A binder for this site on an Smr domain-containing protein from Eubacteriales faces a problem of mixed chemistry. The target's strands and neighbouring loops set hydrophobic side chains among polar and charged ones, and covering the former means finding partners for the latter as they lose their water.

Target sequence: MINTTLRMIFTEDEIHRLTITEYKNKKAHIIVDVHGMKCSQVRRFINNIINSVRTAFQLMIIHGYNHGTAIKEMLADNFNNSNIIEKYQDAINYGITHILVG

The starting design is a helical minibinder of 88 residues: MKELEKVEEFIEALEEPLKSIFEEMFEKGEEILEEAIEEEDEEDDALLQFSTNFNIYTFPIFKSEEIPSDLADEFKIKVYAYAKKRIQ

Predicted starting complex, target first:
């Protein structure tokens, strides 16, 4: 369901960045690796995921921080979408941001 | 080692089935840690590899088992402290 929807709109390279787990009675979980992408690419890619998945889900964004913090800072401070319920940084890895999508 | 003891104490305080679930996650965490130490020469790189792969492994388990986020974060913080000592 989510996997099929996203395969219709993303390239193979973009799909390879995604790990999708769907549950029968719980929010889906999507891991997305945006390591190496520019901030503008990340913004567009993450917005496309959030806008295309029409059900509530949890998003784990792997973006790194060793070669700059631009993506981390953009996601924390300068990224908004009306479907976002909560954003928070991972407790042990500053290169990971979590988004709860409603 | 004090960091190992803190992880073990955290797990021992849990009731089943959570105790067994966290034991399995820590055992896998040990495997992930050993791989990170073997693959990376620098401490900071090994820690980053460990914490990334540990998050990828544990996050679906936390959700499927409905583990409260406070409990999950406490566990991850204790295991990370242990991993940091092992790498140093």
């Amino acid at each position: 369901m989510i996997n099929t929807t996203l395969r219709m709109i993303f390239t193979e390279d973009e799909i390879h960045r995604l790990t999708i787990t769907e549950y029968k009675n719980k929010k889906a979980h999507i891991i997305v690796d945006v390591h190496g992408m520019k901030c503008s690419q990340v913004r567009r890619f993450i917005n496309n995921i959030i806008n295309s998945v029409r059900t509530a889900f949890q998003l784990m964004i792997i973006h790194g921080y060793n070669h700059g913090t631009a993506i981390k800072e953009m996601l924390a401070d300068n990224f908004n979408n009306s479907n976002i319920i909560e954003k928070y940084q991972d407790a042990i890895n500053y290169g990971i941001t979590h988004i709860l999508v409603g | 080692m004090k960091e190992l003891e803190k992880v073990e104490e955290f797990i021992e305080a849990l009731e089943e089935p959570l105790k067994s679930i966290f034991e399995e996650m820590f055992e896998k965490g040990e495997e992930i840690l050993e791989e990170a130490i073997e693959e990376e020469d620098e401490e900071d790189d090994a820690l980053l590899q460990f914490s990334t792969n540990f998050n990828i492994y544990t996050f679906p388990i936390f959700k499927s088992e409905e583990i409260p986020s406070d409990l999950a974060d406490e566990f991850k913080i204790k295991v990370y402290a242990y991993a940091k000592k092992r790498i140093q």

Nothing here has been measured: all structures and effects on binding are a model's predictions.

## Variant 1

What happens when the starting design takes K28R in helix 2, F59S in helix 3 and Y80N in helix 4?

The predicted effect is strongly negative. Binder Lys28 has no lasting contact with the target, but Phe59 lies against target His29, Gln58, Met60 and His98, and Tyr80 against target Ile92. The variant cannot be placed reliably on the target. Losing the aromatic rings is a plausible cause, though no single change can be blamed.

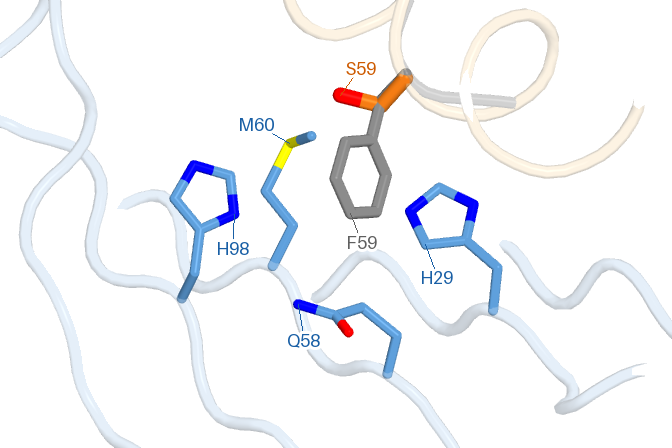
F59S, overlaid on the earlier pose, with the old side chain gray, the new one orange, and target His29, Gln58, Met60 and His98 blue. Each close-up shows one of several predicted models, with close polar atoms joined by dashes; the discussion ignores those that don't recur across predictions.

## Variant 2

The starting design remains the current lead. How does K76Y, in helix 4, compare?

It scores far below. Binder Lys76 forms a salt bridge with Asp90 and rests against Ile92, both in a target loop. Tyrosine is bulky and cannot supply that charge pair, which may be why no dependable binding arrangement emerges.

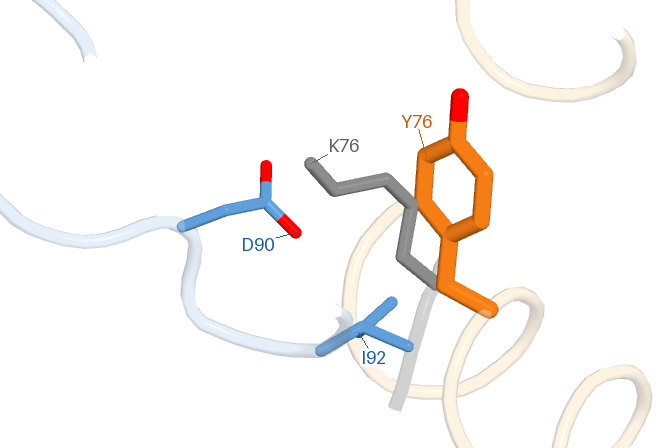
K76Y beside target Asp90 and Ile92.

## Variant 3

And what of K76R at the same position?

This change is expected to hurt badly, and again the binder's placement is uncertain. Arginine keeps the positive charge, so charge alone seems insufficient. Lysine's reach and compact tip may suit the space by target Asp90 and Ile92 better than either broader group. Lys76 stays.

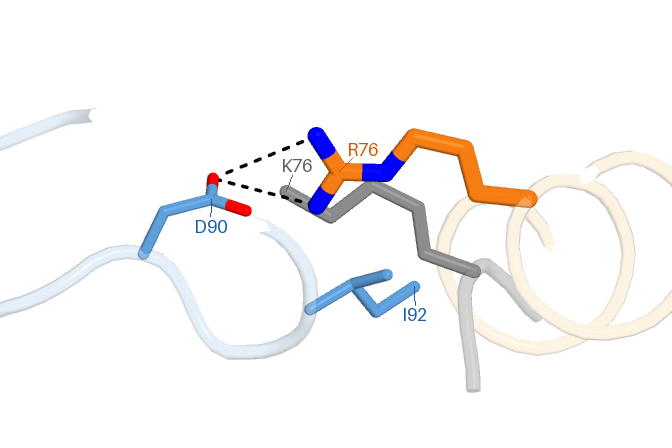
K76R with target Asp90 and Ile92.

## Variant 4

What does F59K do on its own in helix 3?

It is predicted to impair binding severely. The binder's phenylalanine covers a patch of strands around target Met60, whereas the lysine variant yields no trustworthy complex. A flexible, charged chain probably replaces that flat nonpolar surface poorly, and the change is dropped.

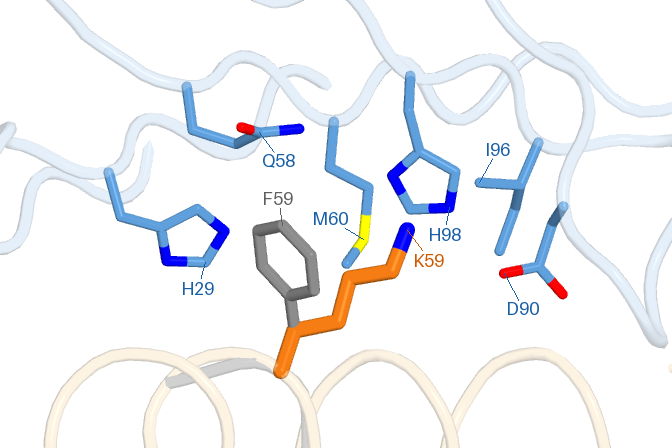
F59K overlaid on the earlier pose, near target His29, Gln58, Met60 and His98.

## Variant 5

How does K63V, a turn further along helix 3, fare?

It scores far above the starting design and becomes the current lead. Binder Lys63 touches target Gln58, while valine meets both Gln58 and His29. Elsewhere, binder Asn55 gains contact with target Met60, and Phe59 loses target His98. A compact, uncharged side chain likely settles against these strands without the cost of taking a charge out of water.

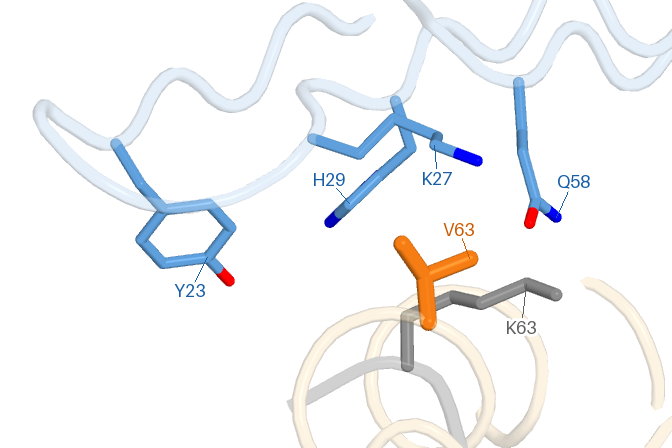
K63V among target Tyr23, Lys27, His29 and Gln58.

## Variant 6

With Val63 in place, what follows from S69R in helix 4?

The change is expected to help and is carried forward. Binder Ser69 has no regular partner, but arginine makes a salt bridge with target Glu86 and lies against Tyr88. Its length appears to extend the interface onto a strand that serine cannot reach.

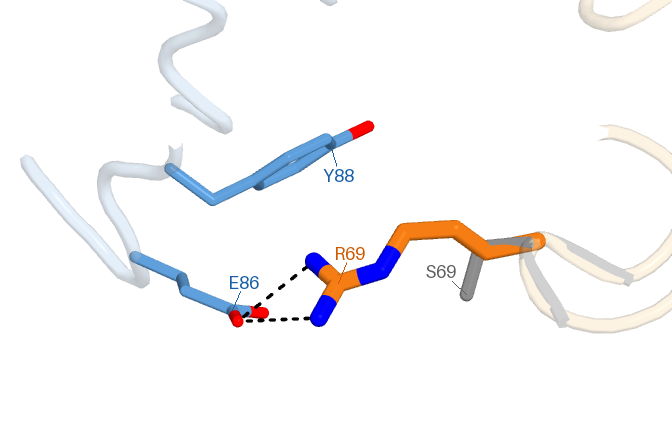
S69R with target Glu86 and Tyr88.

## Variant 7

What is the combined effect of I56V in helix 3, E66D in a loop and I77W in helix 4?

The predicted effect is negative, so none is kept. Binder Ile56 sits against target Ile62, whereas valine only grazes Ile31, Met60 and Ile62. Shortening binder Glu66 removes a faint contact with target Lys26. Trp77 retains isoleucine's contact with target Ala91 and adds Ile92. Looser packing at position 56 could be responsible, but the three effects cannot be separated.

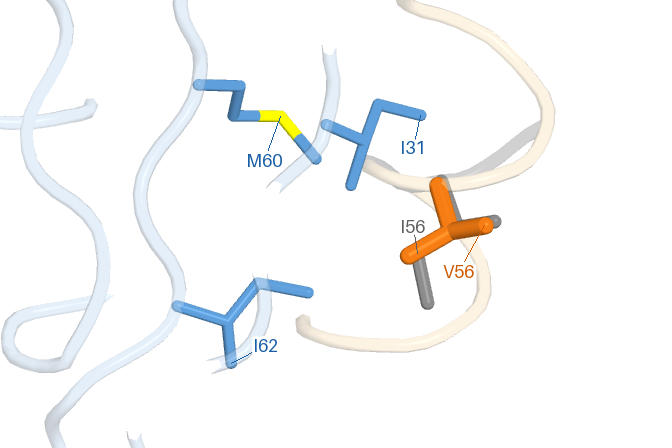
I56V facing target Ile31, Met60 and Ile62.

## Variant 8

What comes of removing a hydroxyl from helix 3 with S64A?

The variant scores about level with the current lead, which keeps serine. Both residues touch target Tyr23 and make a backbone hydrogen bond to target Lys26. Neither interaction appears to need the hydroxyl.

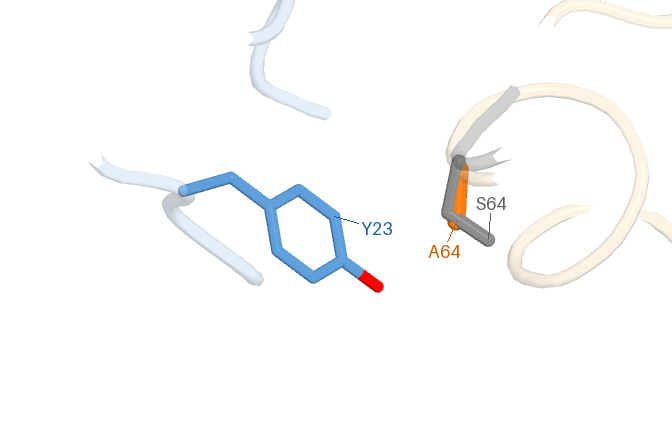
S64A next to target Tyr23.

## Variant 9

How does the design respond to D45N, early in helix 3?

Predicted binding is essentially unchanged, and Asp45 stays. Neither aspartate nor asparagine holds a consistent contact with the target, which probably explains why removing this charge matters little.

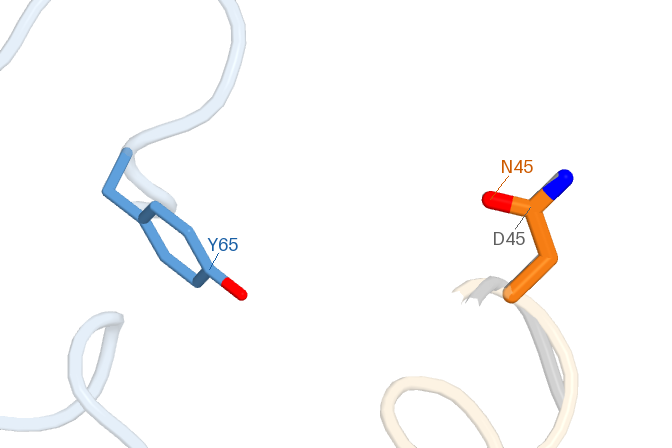
D45N shown with target Tyr65.

## Variant 10

Where does a variant with S51E in helix 3, plus R69E and K76Y in helix 4, stand?

It scores far below the current lead and is set aside, with no reliable placement on the target. Binder Ser51 normally fits against target Ile92 and Asn93, hydrogen bonding to the latter, so glutamate may crowd that loop. R69E puts a like charge where arginine pairs with target Glu86. However, K76Y, which removes the bridge to target Asp90, is already very damaging alone, so the cost of the other two is unknown.

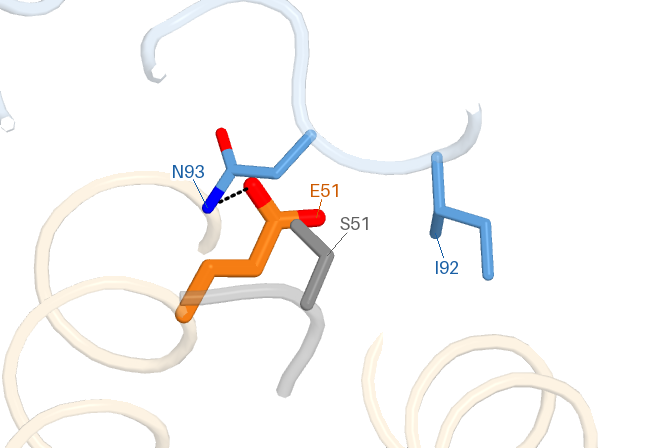
S51E beside target Ile92 and Asn93.

## Variant 11

What does exchanging one positive side chain for another, R69K, do in helix 4?

The predicted effect is roughly neutral, and Arg69 is retained. Lysine still lies against target Tyr88 but lacks the salt bridge to Glu86. This suggests that the advantage over serine comes from a long, positive side chain reaching Tyr88, with that particular bridge dispensable.

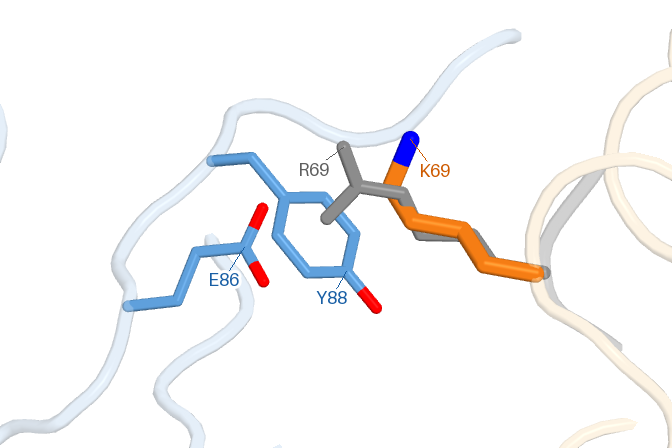
R69K with target Glu86 and Tyr88.

## Variant 12

How do L48Y, I56R and S64E, all in helix 3, act together?

They are predicted to improve binding, and all three enter the current lead. Binder Leu48 only brushes target Tyr65 and Asn93; tyrosine packs against both and Gly64, and hydrogen bonds to His35. Binder Arg56 preserves isoleucine's contact with target Ile62 while adding a salt bridge to Asp33. Binder Glu64 keeps serine's contacts and adds hydrogen bonds to target Tyr23 and His29. The unchanged Thr52 also gains contact with target Ile62.

Each new side chain finds a polar partner without giving up packing, a likely reason for the gain, although the credit belongs to the set.

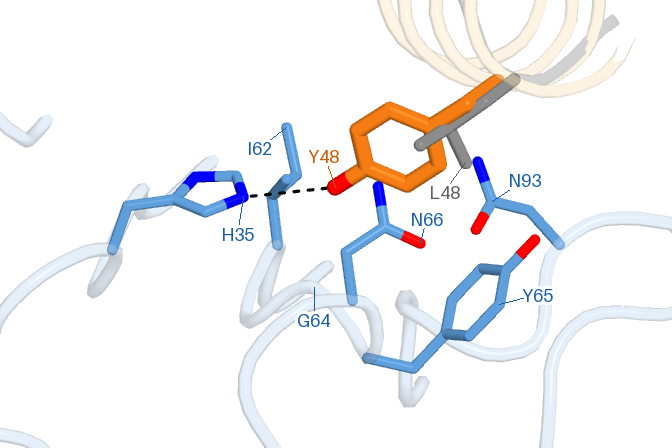
L48Y among target His35, Gly64, Tyr65 and Asn93.

## Variant 13

What if R56W places a large aromatic ring in helix 3?

It is expected to hurt, so Arg56 remains. Tryptophan contacts target Ile31 and Ile62 but gives up the bridge to Asp33. Binder Thr52 loses target Ile62, and Glu64 loses its hydrogen bonds to target Tyr23 and Lys26. New contacts, from binder Phe59 to target His98 and from Pro60 and Val63 to target Tyr23, apparently do not compensate. Arginine seems better suited to a spot offering both a nonpolar surface and an acid.

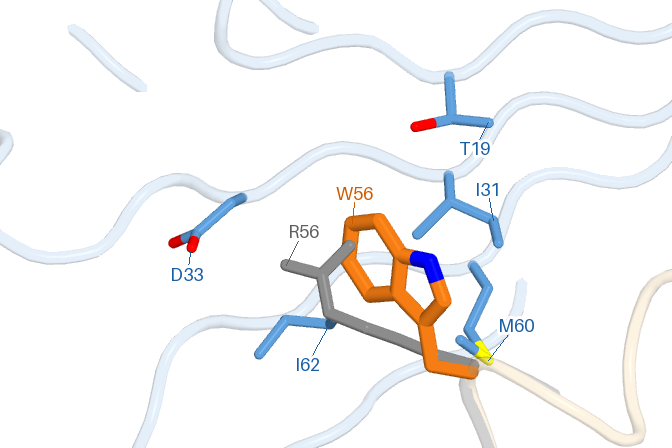
R56W facing target Ile31, Asp33, Met60 and Ile62.

## Variant 14

How does D73S, in helix 4, compare with the current lead?

It scores below and is not kept. Binder Asp73 rests against target Ala91, which serine scarcely reaches. Further away, binder Glu64 loses its hydrogen bonds to target Tyr23, Lys26 and His29, while Phe59 gains target His98 and Pro60 makes a backbone hydrogen bond to target Tyr23. Aspartate may help seat the binder as a whole, but the local contact does not explain these distant shifts.

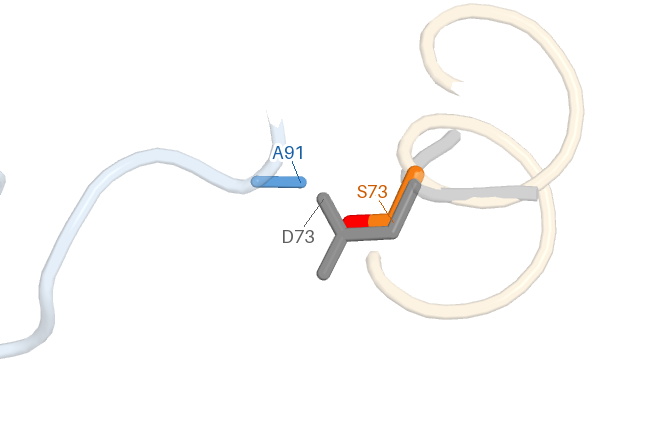
D73S next to target Ala91.

## Variant 15

What is the effect of Y80Q, further along helix 4?

It is expected to make little difference, and Tyr80 stays. Glutamine maintains tyrosine's packing against target Ile92 and adds a hydrogen bond to that residue's backbone. An aromatic ring therefore seems unnecessary here as long as the side chain reaches Ile92.

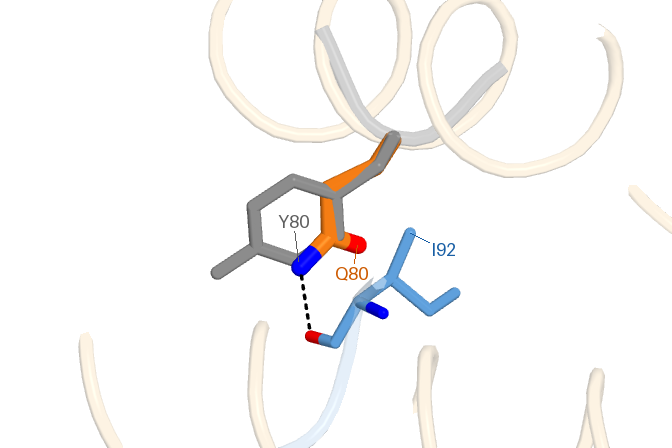
Y80Q beside target Ile92.

## Variant 16

What results from P60T and E64N in helix 3 together with R69F in helix 4?

The combination is predicted to impair binding greatly and is rejected. In the current lead, Pro60 touches target His29, Glu64 hydrogen bonds to target Tyr23 and His29, and Arg69 engages target Glu86 and Tyr88. The variant's position is too uncertain to assign new contacts. Altered helix shape, shorter reach and lost charges could each contribute.

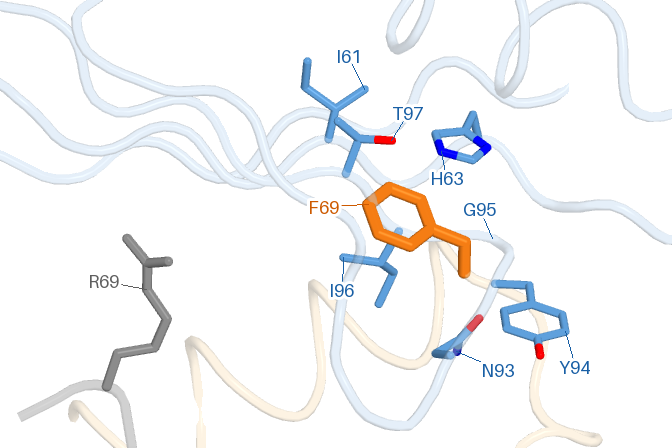
R69F overlaid on the earlier pose, with target Ile61, His63, Asn93, Tyr94 and Ile96.

## Variant 17

How does F59R fare in helix 3?

Its predicted effect is negative, and Phe59 is kept. The ring now covers target His29, Ile31, Gln58 and Met60. Arginine lies against His29, Met60 and His98 and hydrogen bonds to Gln58 and Tyr88, but binder Glu64 loses its hydrogen bonds to target Tyr23 and His29. Binder Arg56 picks up target Ile31, and Pro60 a backbone hydrogen bond to target Tyr23. Taken with F59K, this suggests that the patch prefers a nonpolar ring to a positive chain, even one that finds polar partners.

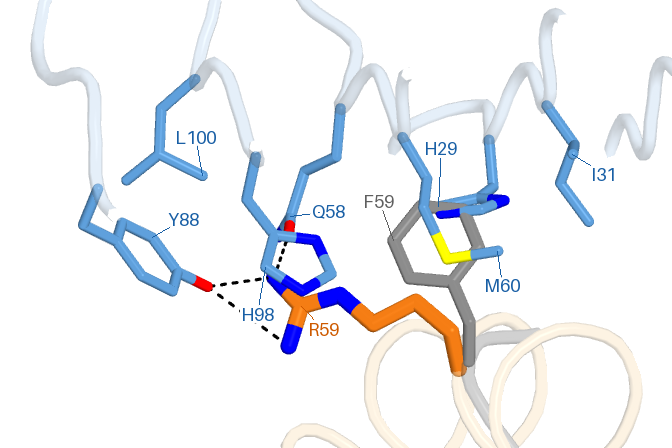
F59R among target His29, Ile31, Gln58, Met60, Tyr88 and His98.

## What the target asks of a binder

The best design overall is variant 12, which carries L48Y, I56R, K63V, S64E and S69R. It scores far above the start, and its interface is modelled with confidence.

Final sequence: MKELEKVEEFIEALEEPLKSIFEEMFEKGEEILEEAIEEEDEEDDALYQFSTNFNRYTFPIFVEEEIPRDLADEFKIKVYAYAKKRIQ

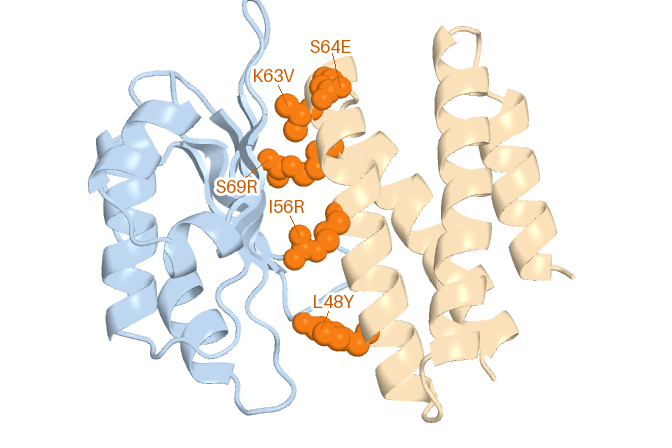
The final complex, with the target pale blue, the binder pale orange and side chains that differ from the start as orange spheres.

The predictions favor a nonpolar centre on binder helix 3, with aromatic Phe59 over target Met60 and its neighbours, and compact Val63 against target His29 and Gln58. Around it they favor, as a group, side chains that both pack and make polar bonds: Tyr48 to target His35, Arg56 to target Asp33, and Glu64 to target Tyr23 and His29. Binder Ser51, Thr52, Asn55 and Pro60 also line the interface, though none is tested alone.

On helix 4, the predictions favor lysine at 76 opposite target Asp90, aspartate over serine at 73 beside target Ala91, and a long positive side chain at 69 reaching target Tyr88. Binder Ile77 also rests on target Ala91, and position 80 accepts tyrosine or glutamine against target Ile92.

The changes to avoid, by these predictions, are a positive charge at binder position 59, tyrosine or arginine at 76, and tryptophan in place of Arg56. Added contacts alone are a poor guide, since a side chain can gain partners locally while hydrogen bonds are lost elsewhere in the interface.